# Designing a minibinder for an Actinomadura anti-anti-sigma factor

Target, an anti-anti-sigma factor from Actinomadura: MQHAWDQPPAIVRVAGDFDVYTAPGVRQELLAAMGWQGEKGPRHVIVDLDDADHVDAPGLGVLMGAHYRLLERGGGVLLVSTHERHRRLHRLTGIAEPVPPVTKGIPLYDSVEQALTAARQDRPT

Starting binder: SDFSDEDYKDVFEDILLFLKHLAKSGNPEVRKRVKIFIKMLRKSFGKFKDKTEKISDLLEAILDLN

The predicted pose of the binder on its target:
């Protein structure tokens, strides 16, 4: 029987803009990946932004909503991008920083492989 | 594809919950980031003011958060 903390992270790829027009669809995809509607699911969701273009405030809201839900499982959202536009967004918006009572922010990695490694090492106590 | 008003309301509620949480911080730097997020949201959702009255109402609630 597979334990919840042993499940691999889900990977959700965002292509094109992640904005007010696309946010509801990406939100639905994130909830499905988490098993939100009563199913057990992974503790971590990797959101791969490498093929994404613009990410604005509705996109950030969706990411933070998913992150807060996964924090209740002892996990969280992990972002992936090699693009400076996403690194700059990550620095300027403060989503990387824990904000009490939130215990950890959303980290950004250069590759899905790095994010998978980080998720496997992030075990609940 | 077009999303319903209810779909956009769900996105707004995630954003509003996040902003309400941050606004309760005693940390001035966190409160400054809330103001930045509110400005970004107002800009982003202003384009949809004509499409959904509920999104406009939620934007006004967010702007009154601080």
């Amino acid at each position: 029987m597979q334990h919840a903390w042993d499940q691999p992270p889900a990977i959700v790829r965002v292509a094109g803009d992640f904005d007010v027009y696309t946010a509801p669809g990406v939100r639905q995809e994130l909830l499905a990946a988490m098993g939100w509607q009563g199913e057990k699911g992974p503790r971590h969701v990797i959101v791969d932004l490498d093929d994404a273009d613009h990410v604005d405030a509705p996109g950030l809201g969706v990411l933070m909503g998913a992150h807060y839900r996964l924090l209740e499982r002892g996990g969280g959202v992990l972002l992936v991008s090699t693009h400076e536009r996403h690194r700059r967004l990550h620095r300027l918006t403060g989503i990387a920083e824990p904000v009490p009572p939130v215990t950890k922010g959303i980290p950004l990695y250069d590759s899905v492989e790095q994010a998978l490694t980080a998720a496997r090492q992030d075990r609940p106590t | 594809s077009d999303f319903s008003d209810e779909d956009y309301k769900d996105v707004f509620e995630d954003i509003l919950l996040f902003l309400k949480h941050l606004a309760k911080s005693g940390n001035p730097e966190v409160r400054k980031r809330v103001k930045i997020f509110i400005k970004m949201l107002r800009k982003s959702f202003g384009k949809f003011k004509d499409k959904t009255e509920k999104i406009s109402d939620l934007l006004e609630a967010i702007l009154d958060l601080n």

All structures here are computed, and every verdict on binding is a prediction drawn from a modeled interface, not a measurement.

## The N-terminal loop and neighboring helices

Binder F3 rests on target P24 and G25, and binder R33 on target G94. What does F3→L/R33→Q do?

Predicted affinity falls. L3 keeps only P24, while Q33 just grazes target T93 and G94. Both shorter side chains seem to cover less surface, and either could be responsible.

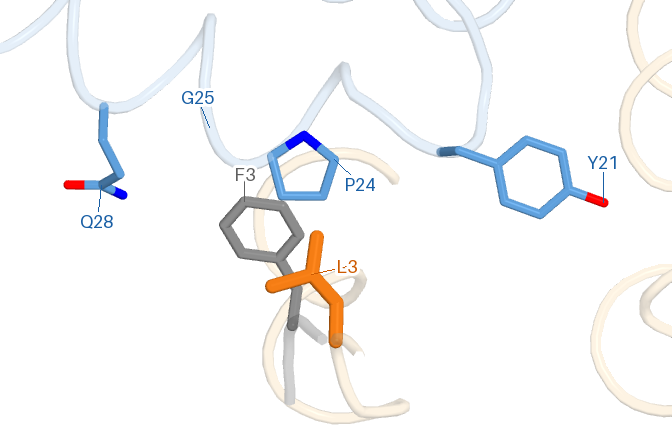
F3→L beside target P24 and G25, with the old side chain gray, the new one orange and target residues blue. Dashes in these pictures mark polar contacts in a single prediction; the discussion ignores those that don't recur across predictions.

Binder Y8, in helix 1, lies against target V20 and P24. How does Y8→N/R33→I fare, again changing the neighbor of target G94?

This step is predicted to diminish binding. Both new residues merely brush the target. Binder D7 gains target P24 and binder K47 hydrogen-bonds to target Y21, apparently too little to offset the lost packing.

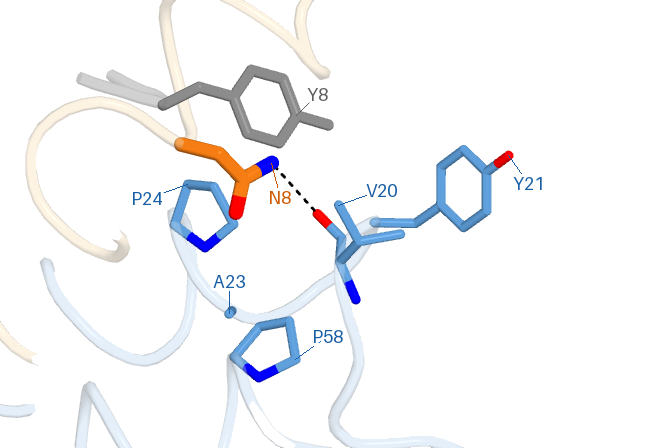
Y8→N beside target V20 and P24.

## The middle of helix 1

Binder D14 forms salt bridges with target R27 and R69 and touches G65; binder H21 meets target Y68, P101 and V102. What follows from D14→F/H21→L?

Predicted affinity falls sharply, and the binder has no reliable placement. Phenylalanine cannot balance the arginines' charge, a plausible cause, though L21 may contribute.

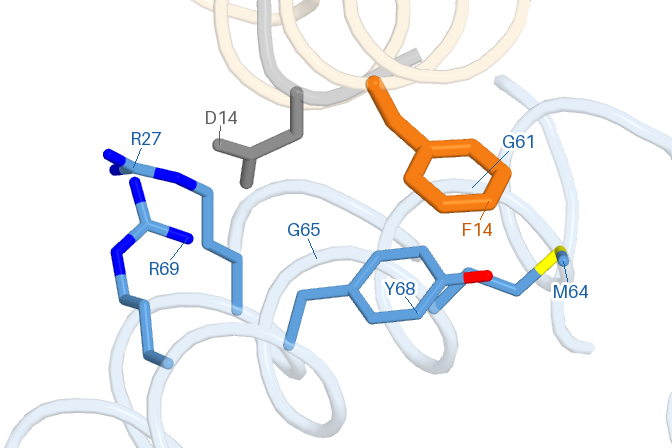
D14→F among target R27, G65 and R69.

Binder F18 sits against target M64. What if it changes along with H21, beside target Y68, in F18→K/H21→N?

The pair is predicted to diminish binding greatly, leaving the arrangement uncertain. Lysine probably suits the nonpolar methionine poorly, but its effect is not isolated.

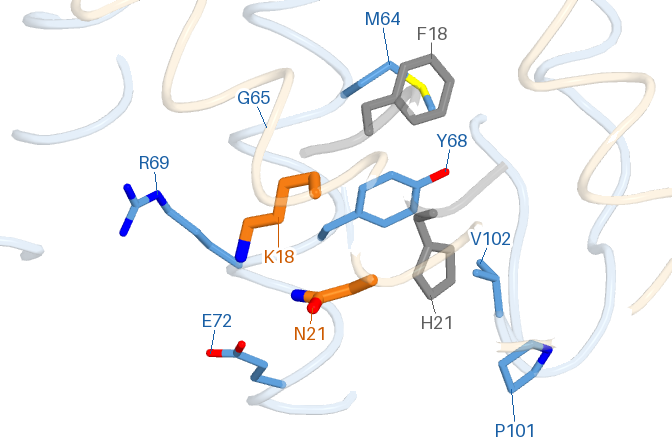
F18→K/H21→N near target M64, Y68 and V102.

Binder I15 contacts target P58, and binder L22 skims target V99. Where does I15→K/L22→A lead?

Predicted affinity falls, with no trustworthy structure to inspect. Burying a charge near P58 may be costly, as may trimming the leucine.

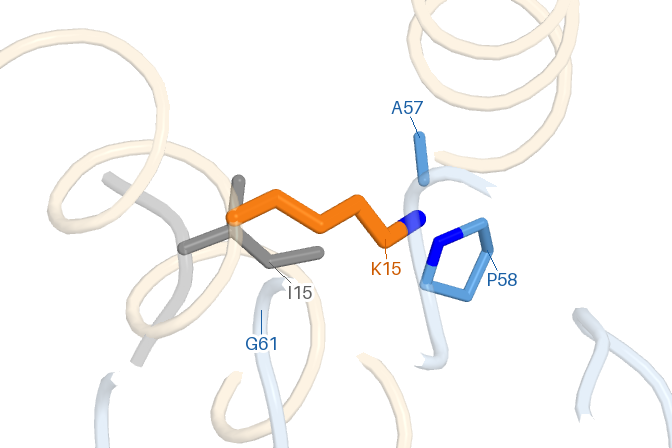
I15→K near target A57, P58 and G61.

## Helix 2 and its partners in helix 1

Binder D10 makes a salt bridge with target R27, while binder M40 leans on target A57. What comes of D10→W/M40→W?

These replacements are predicted to diminish binding. W10 still touches R27 but cannot pair with its charge, and W40 meets target D56 instead of A57. Extra bulk seems a poor substitute for the original contacts.

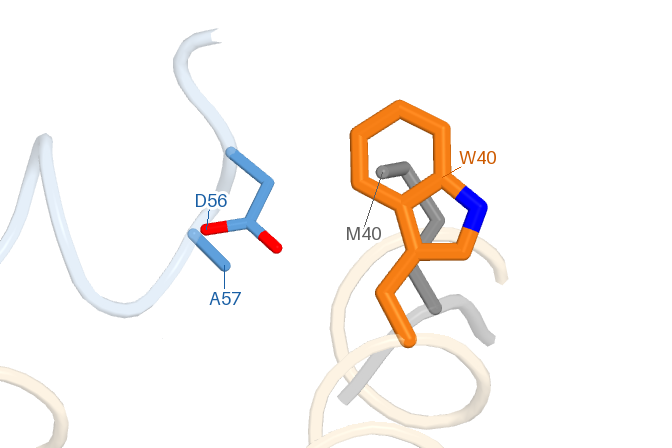
M40→W near target D56 and A57, with the old binder superimposed on the new pose.

Binder Y8 covers target V20 and P24, and binder F48 covers target V20 and Y21. What is the effect of Y8→F/F48→I?

Predicted affinity drops. F8 keeps its partners, but I48 loses Y21. That gap may explain the result, although the missing tyrosine hydroxyl could also matter.

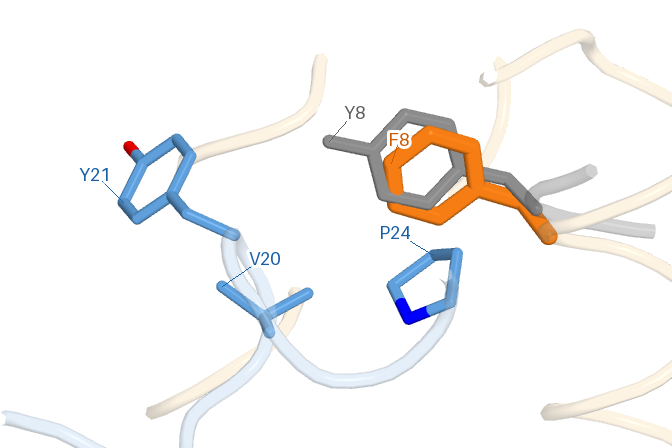
Y8→F beside target V20, Y21 and P24.

With binder M40 still on target A57, and F48 on target V20 and Y21, how does M40→G/F48→L fare?

It is predicted to boost binding greatly and becomes the current lead. L48 retains V20 and Y21, G40 hardly reaches A57, and binder K24 gains target P101. Less bulk may let helix 2 settle better, but the contacts do not explain so large a gain, and neither replacement is tested alone.

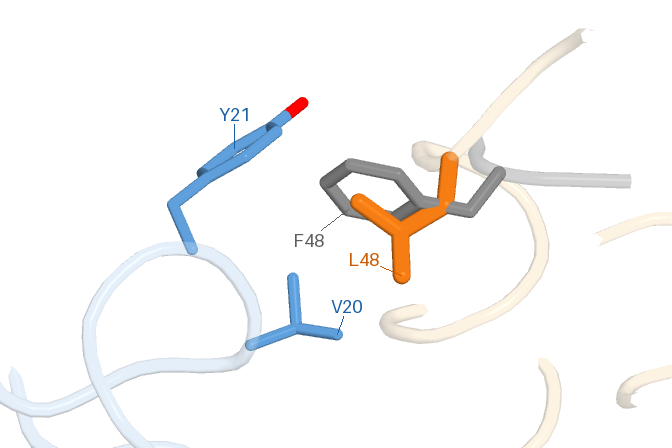
F48→L against target V20 and Y21.

In the current lead, F18 touches target M64 and Y68, and L48 touches target V20 and Y21. What does F18→R/L48→V bring?

Predicted affinity falls steeply, and no dependable complex emerges. As with lysine earlier, charge at binder position 18 is suspect; valine may also be too short at 48.

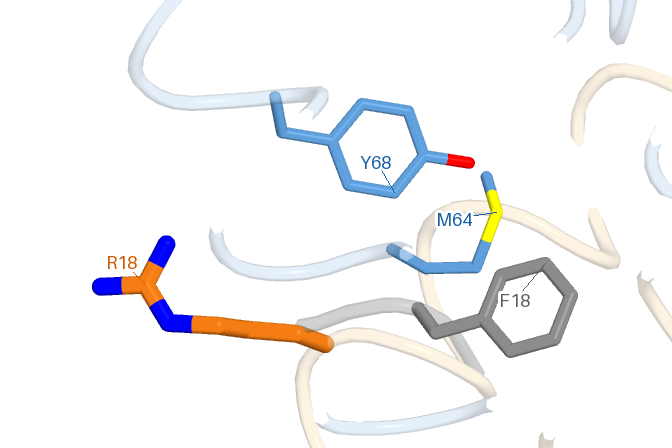
F18→R near target M64 and Y68, with the variant superimposed on the earlier design's pose.

## Around target P58

Binder V11 nestles against target A23, P24 and V62. Binder S44 touches target V20 and P58 and hydrogen-bonds to D56. What happens with V11→I/S44→V?

This step is predicted to diminish binding severely. I11 adds target R27 and P58, but V44 keeps only V20, and binder D14 and H21 lose some packing. Removing serine's hydrogen-bonding hydroxyl is a likely cost, and I11 may displace its neighbors.

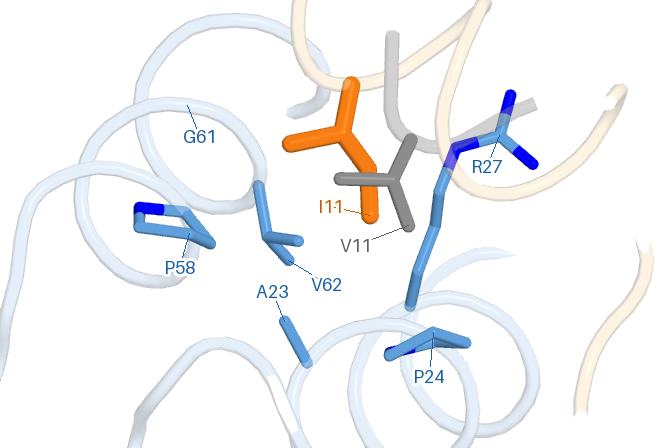
V11→I among target A23, P24, R27, P58 and V62.

Binder I15 lies on target P58, and binder H21 on target Y68 and V102. How does I15→S/H21→N compare?

Predicted affinity rises, and both replacements join the current lead. N21 hydrogen-bonds to Y68, while S15 only skims target A57, P58 and G61. Binder V11 gains P58 and F18 gains target I95, though Y8 loses target V20. The new hydrogen bond or the smaller residue at 15 may help. N21 also appeared with F18→K, which points to lysine as the problem there.

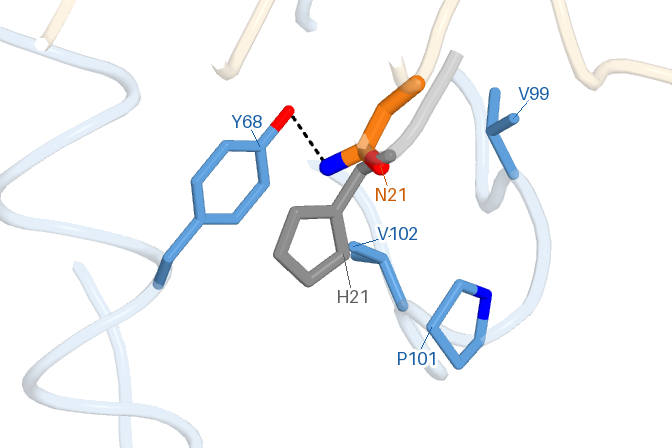
H21→N beside target Y68 and V102.

Binder S15 lightly touches the target around P58, and binder K47 rests on target Y21. What does S15→K/K47→Y do?

Predicted affinity plunges, and the binder cannot be placed with confidence. Both variants with lysine at 15 share this behavior, suggesting little room for a long, charged chain, though Y47 may contribute.

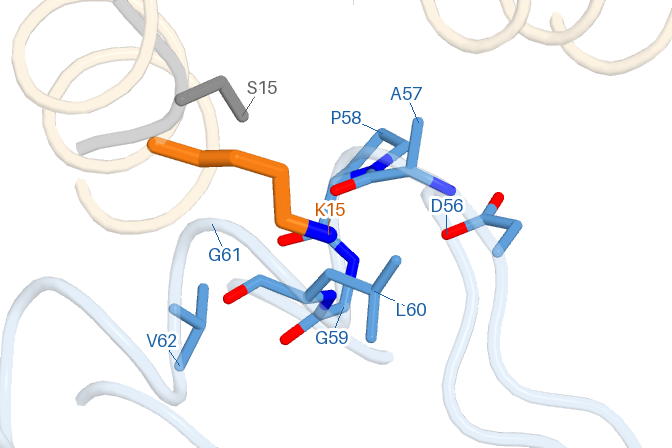
S15→K near target A57, P58 and G61, with the variant superimposed on the earlier design's pose.

Binder S1 has no lasting target contact, while V11 meets target A23, P24, P58 and V62. What results from S1→W/V11→I?

The pair is predicted to diminish binding. W1 finds no steady partner, and I11 trades P58 for target R27. Both isoleucine variants fare worse, so valine probably fits this site more closely.

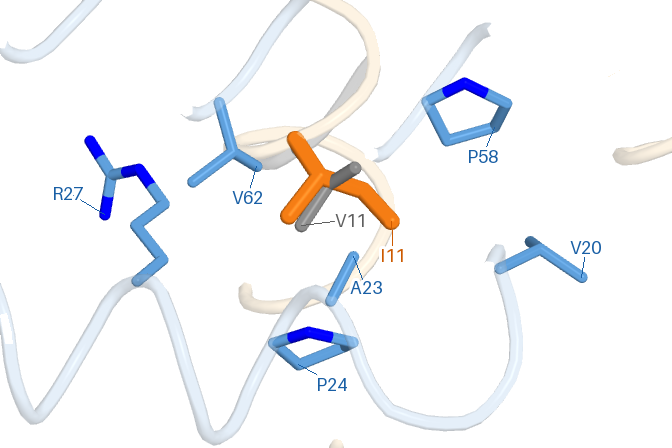
V11→I near target P24, R27, P58 and V62.

## The rim and the face of helix 2

Binder F3 covers target P24 and G25, while R33 now only grazes target L92 and T93. What about F3→W/R33→A?

Predicted affinity is essentially unchanged, so the current lead stays. W3 adds target Q28, and A33 meets target I95 as binder F18 loses it. These positions seem tolerant, and added contacts need not bring a net gain.

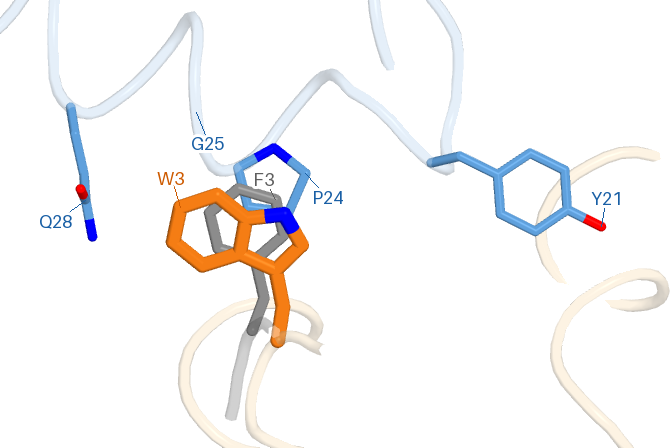
F3→W beside target P24, G25 and Q28.

Binder V30 touches target E97, and S44 hydrogen-bonds to target D56 beside V20 and P58. How does V30→Y/S44→Y turn out?

Predicted affinity falls a long way. Y30 adds target G94, but Y44 loses D56 and P58, and binder L48 leaves target V20 and Y21. A large ring at 44 plausibly pries helix 2 away.

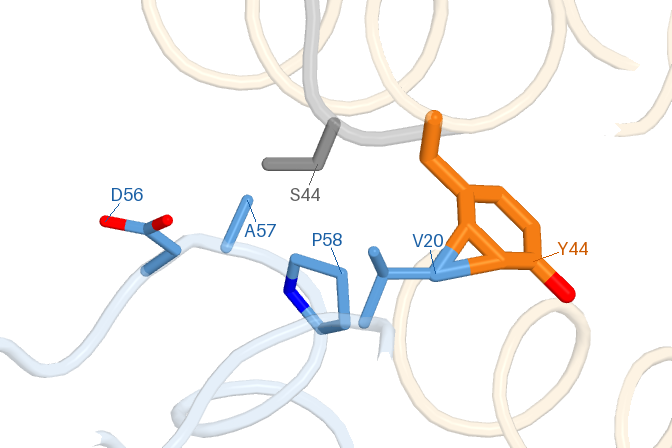
S44→Y among target V20, D56 and P58.

## Target R27 and R69

Binder D14 pairs with target R27 and R69, and binder F45 lies against target V20 and P58. What follows from D14→E/F45→M?

This step is predicted to diminish binding greatly. E14 preserves the salt bridges, but M45 has no stable contact. Binder F12 picks up V20 and P58, seemingly without making up for the lost ring.

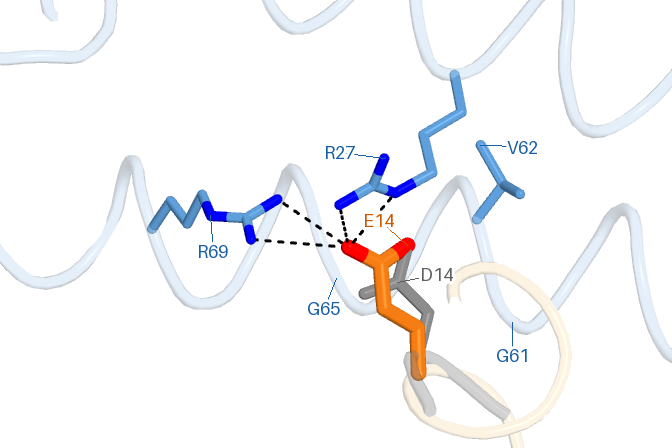
D14→E near target R27, G65 and R69.

Binder D10 shares target R27 with D14, which also reaches target R69. What does lengthening both acids, D10→E/D14→E, do?

Predicted affinity holds about level, and the current lead is kept. The salt bridges persist, suggesting that charge matters more than length here. This also makes F45→M the likelier cause of the previous drop.

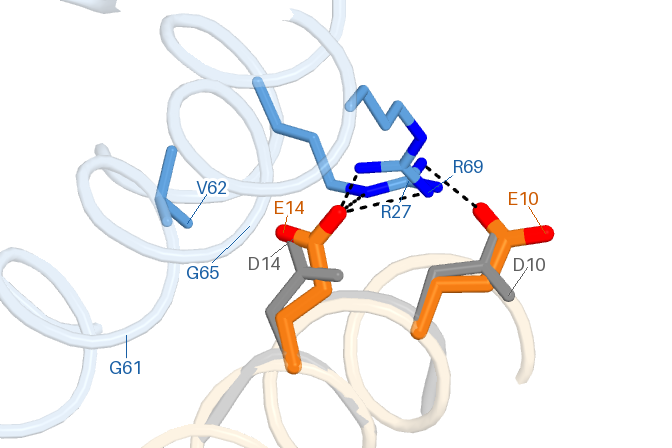
D10→E/D14→E near target R27 and R69.

## The whole interface

The best design carries I15→S/H21→N/M40→G/F48→L and is predicted to bind far better than the start, with a confidently modeled interface.

Final binder: SDFSDEDYKDVFEDSLLFLKNLAKSGNPEVRKRVKIFIKGLRKSFGKLKDKTEKISDLLEAILDLN

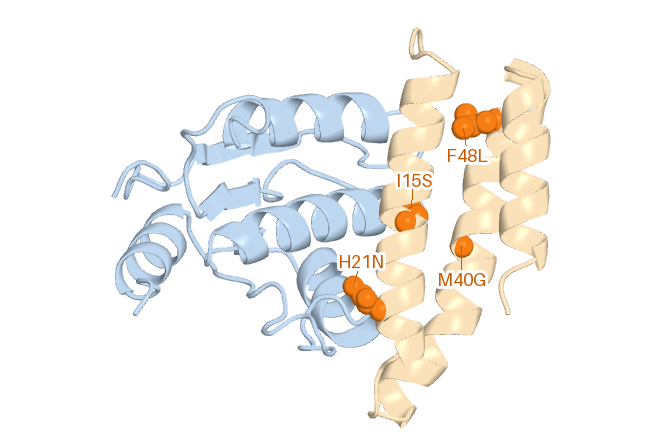
The final complex, with the target pale blue, the binder pale orange and side chains that differ from the start as orange spheres.

Along binder helix 1, the predictions favor acids at 10 and 14 facing target R27 and R69, valine at 11, and phenylalanine at 18 against target M64. Serine at 15 is favored together with asparagine at 21, which hydrogen-bonds to target Y68.

Along helix 2, they favor a small hydrogen-bonding serine at 44 for target D56, phenylalanine at 45 on target V20 and P58, and glycine at 40 combined with leucine at 48, which spans target V20 and Y21.

They also lean toward keeping an aromatic residue at binder position 3 and tyrosine at 8. They disfavor positive charge at 15 or 18, loss of the acids, more bulk at 11 or 44, and beta-branched residues at 48. Because every step pairs replacements, these single-position preferences remain inferences.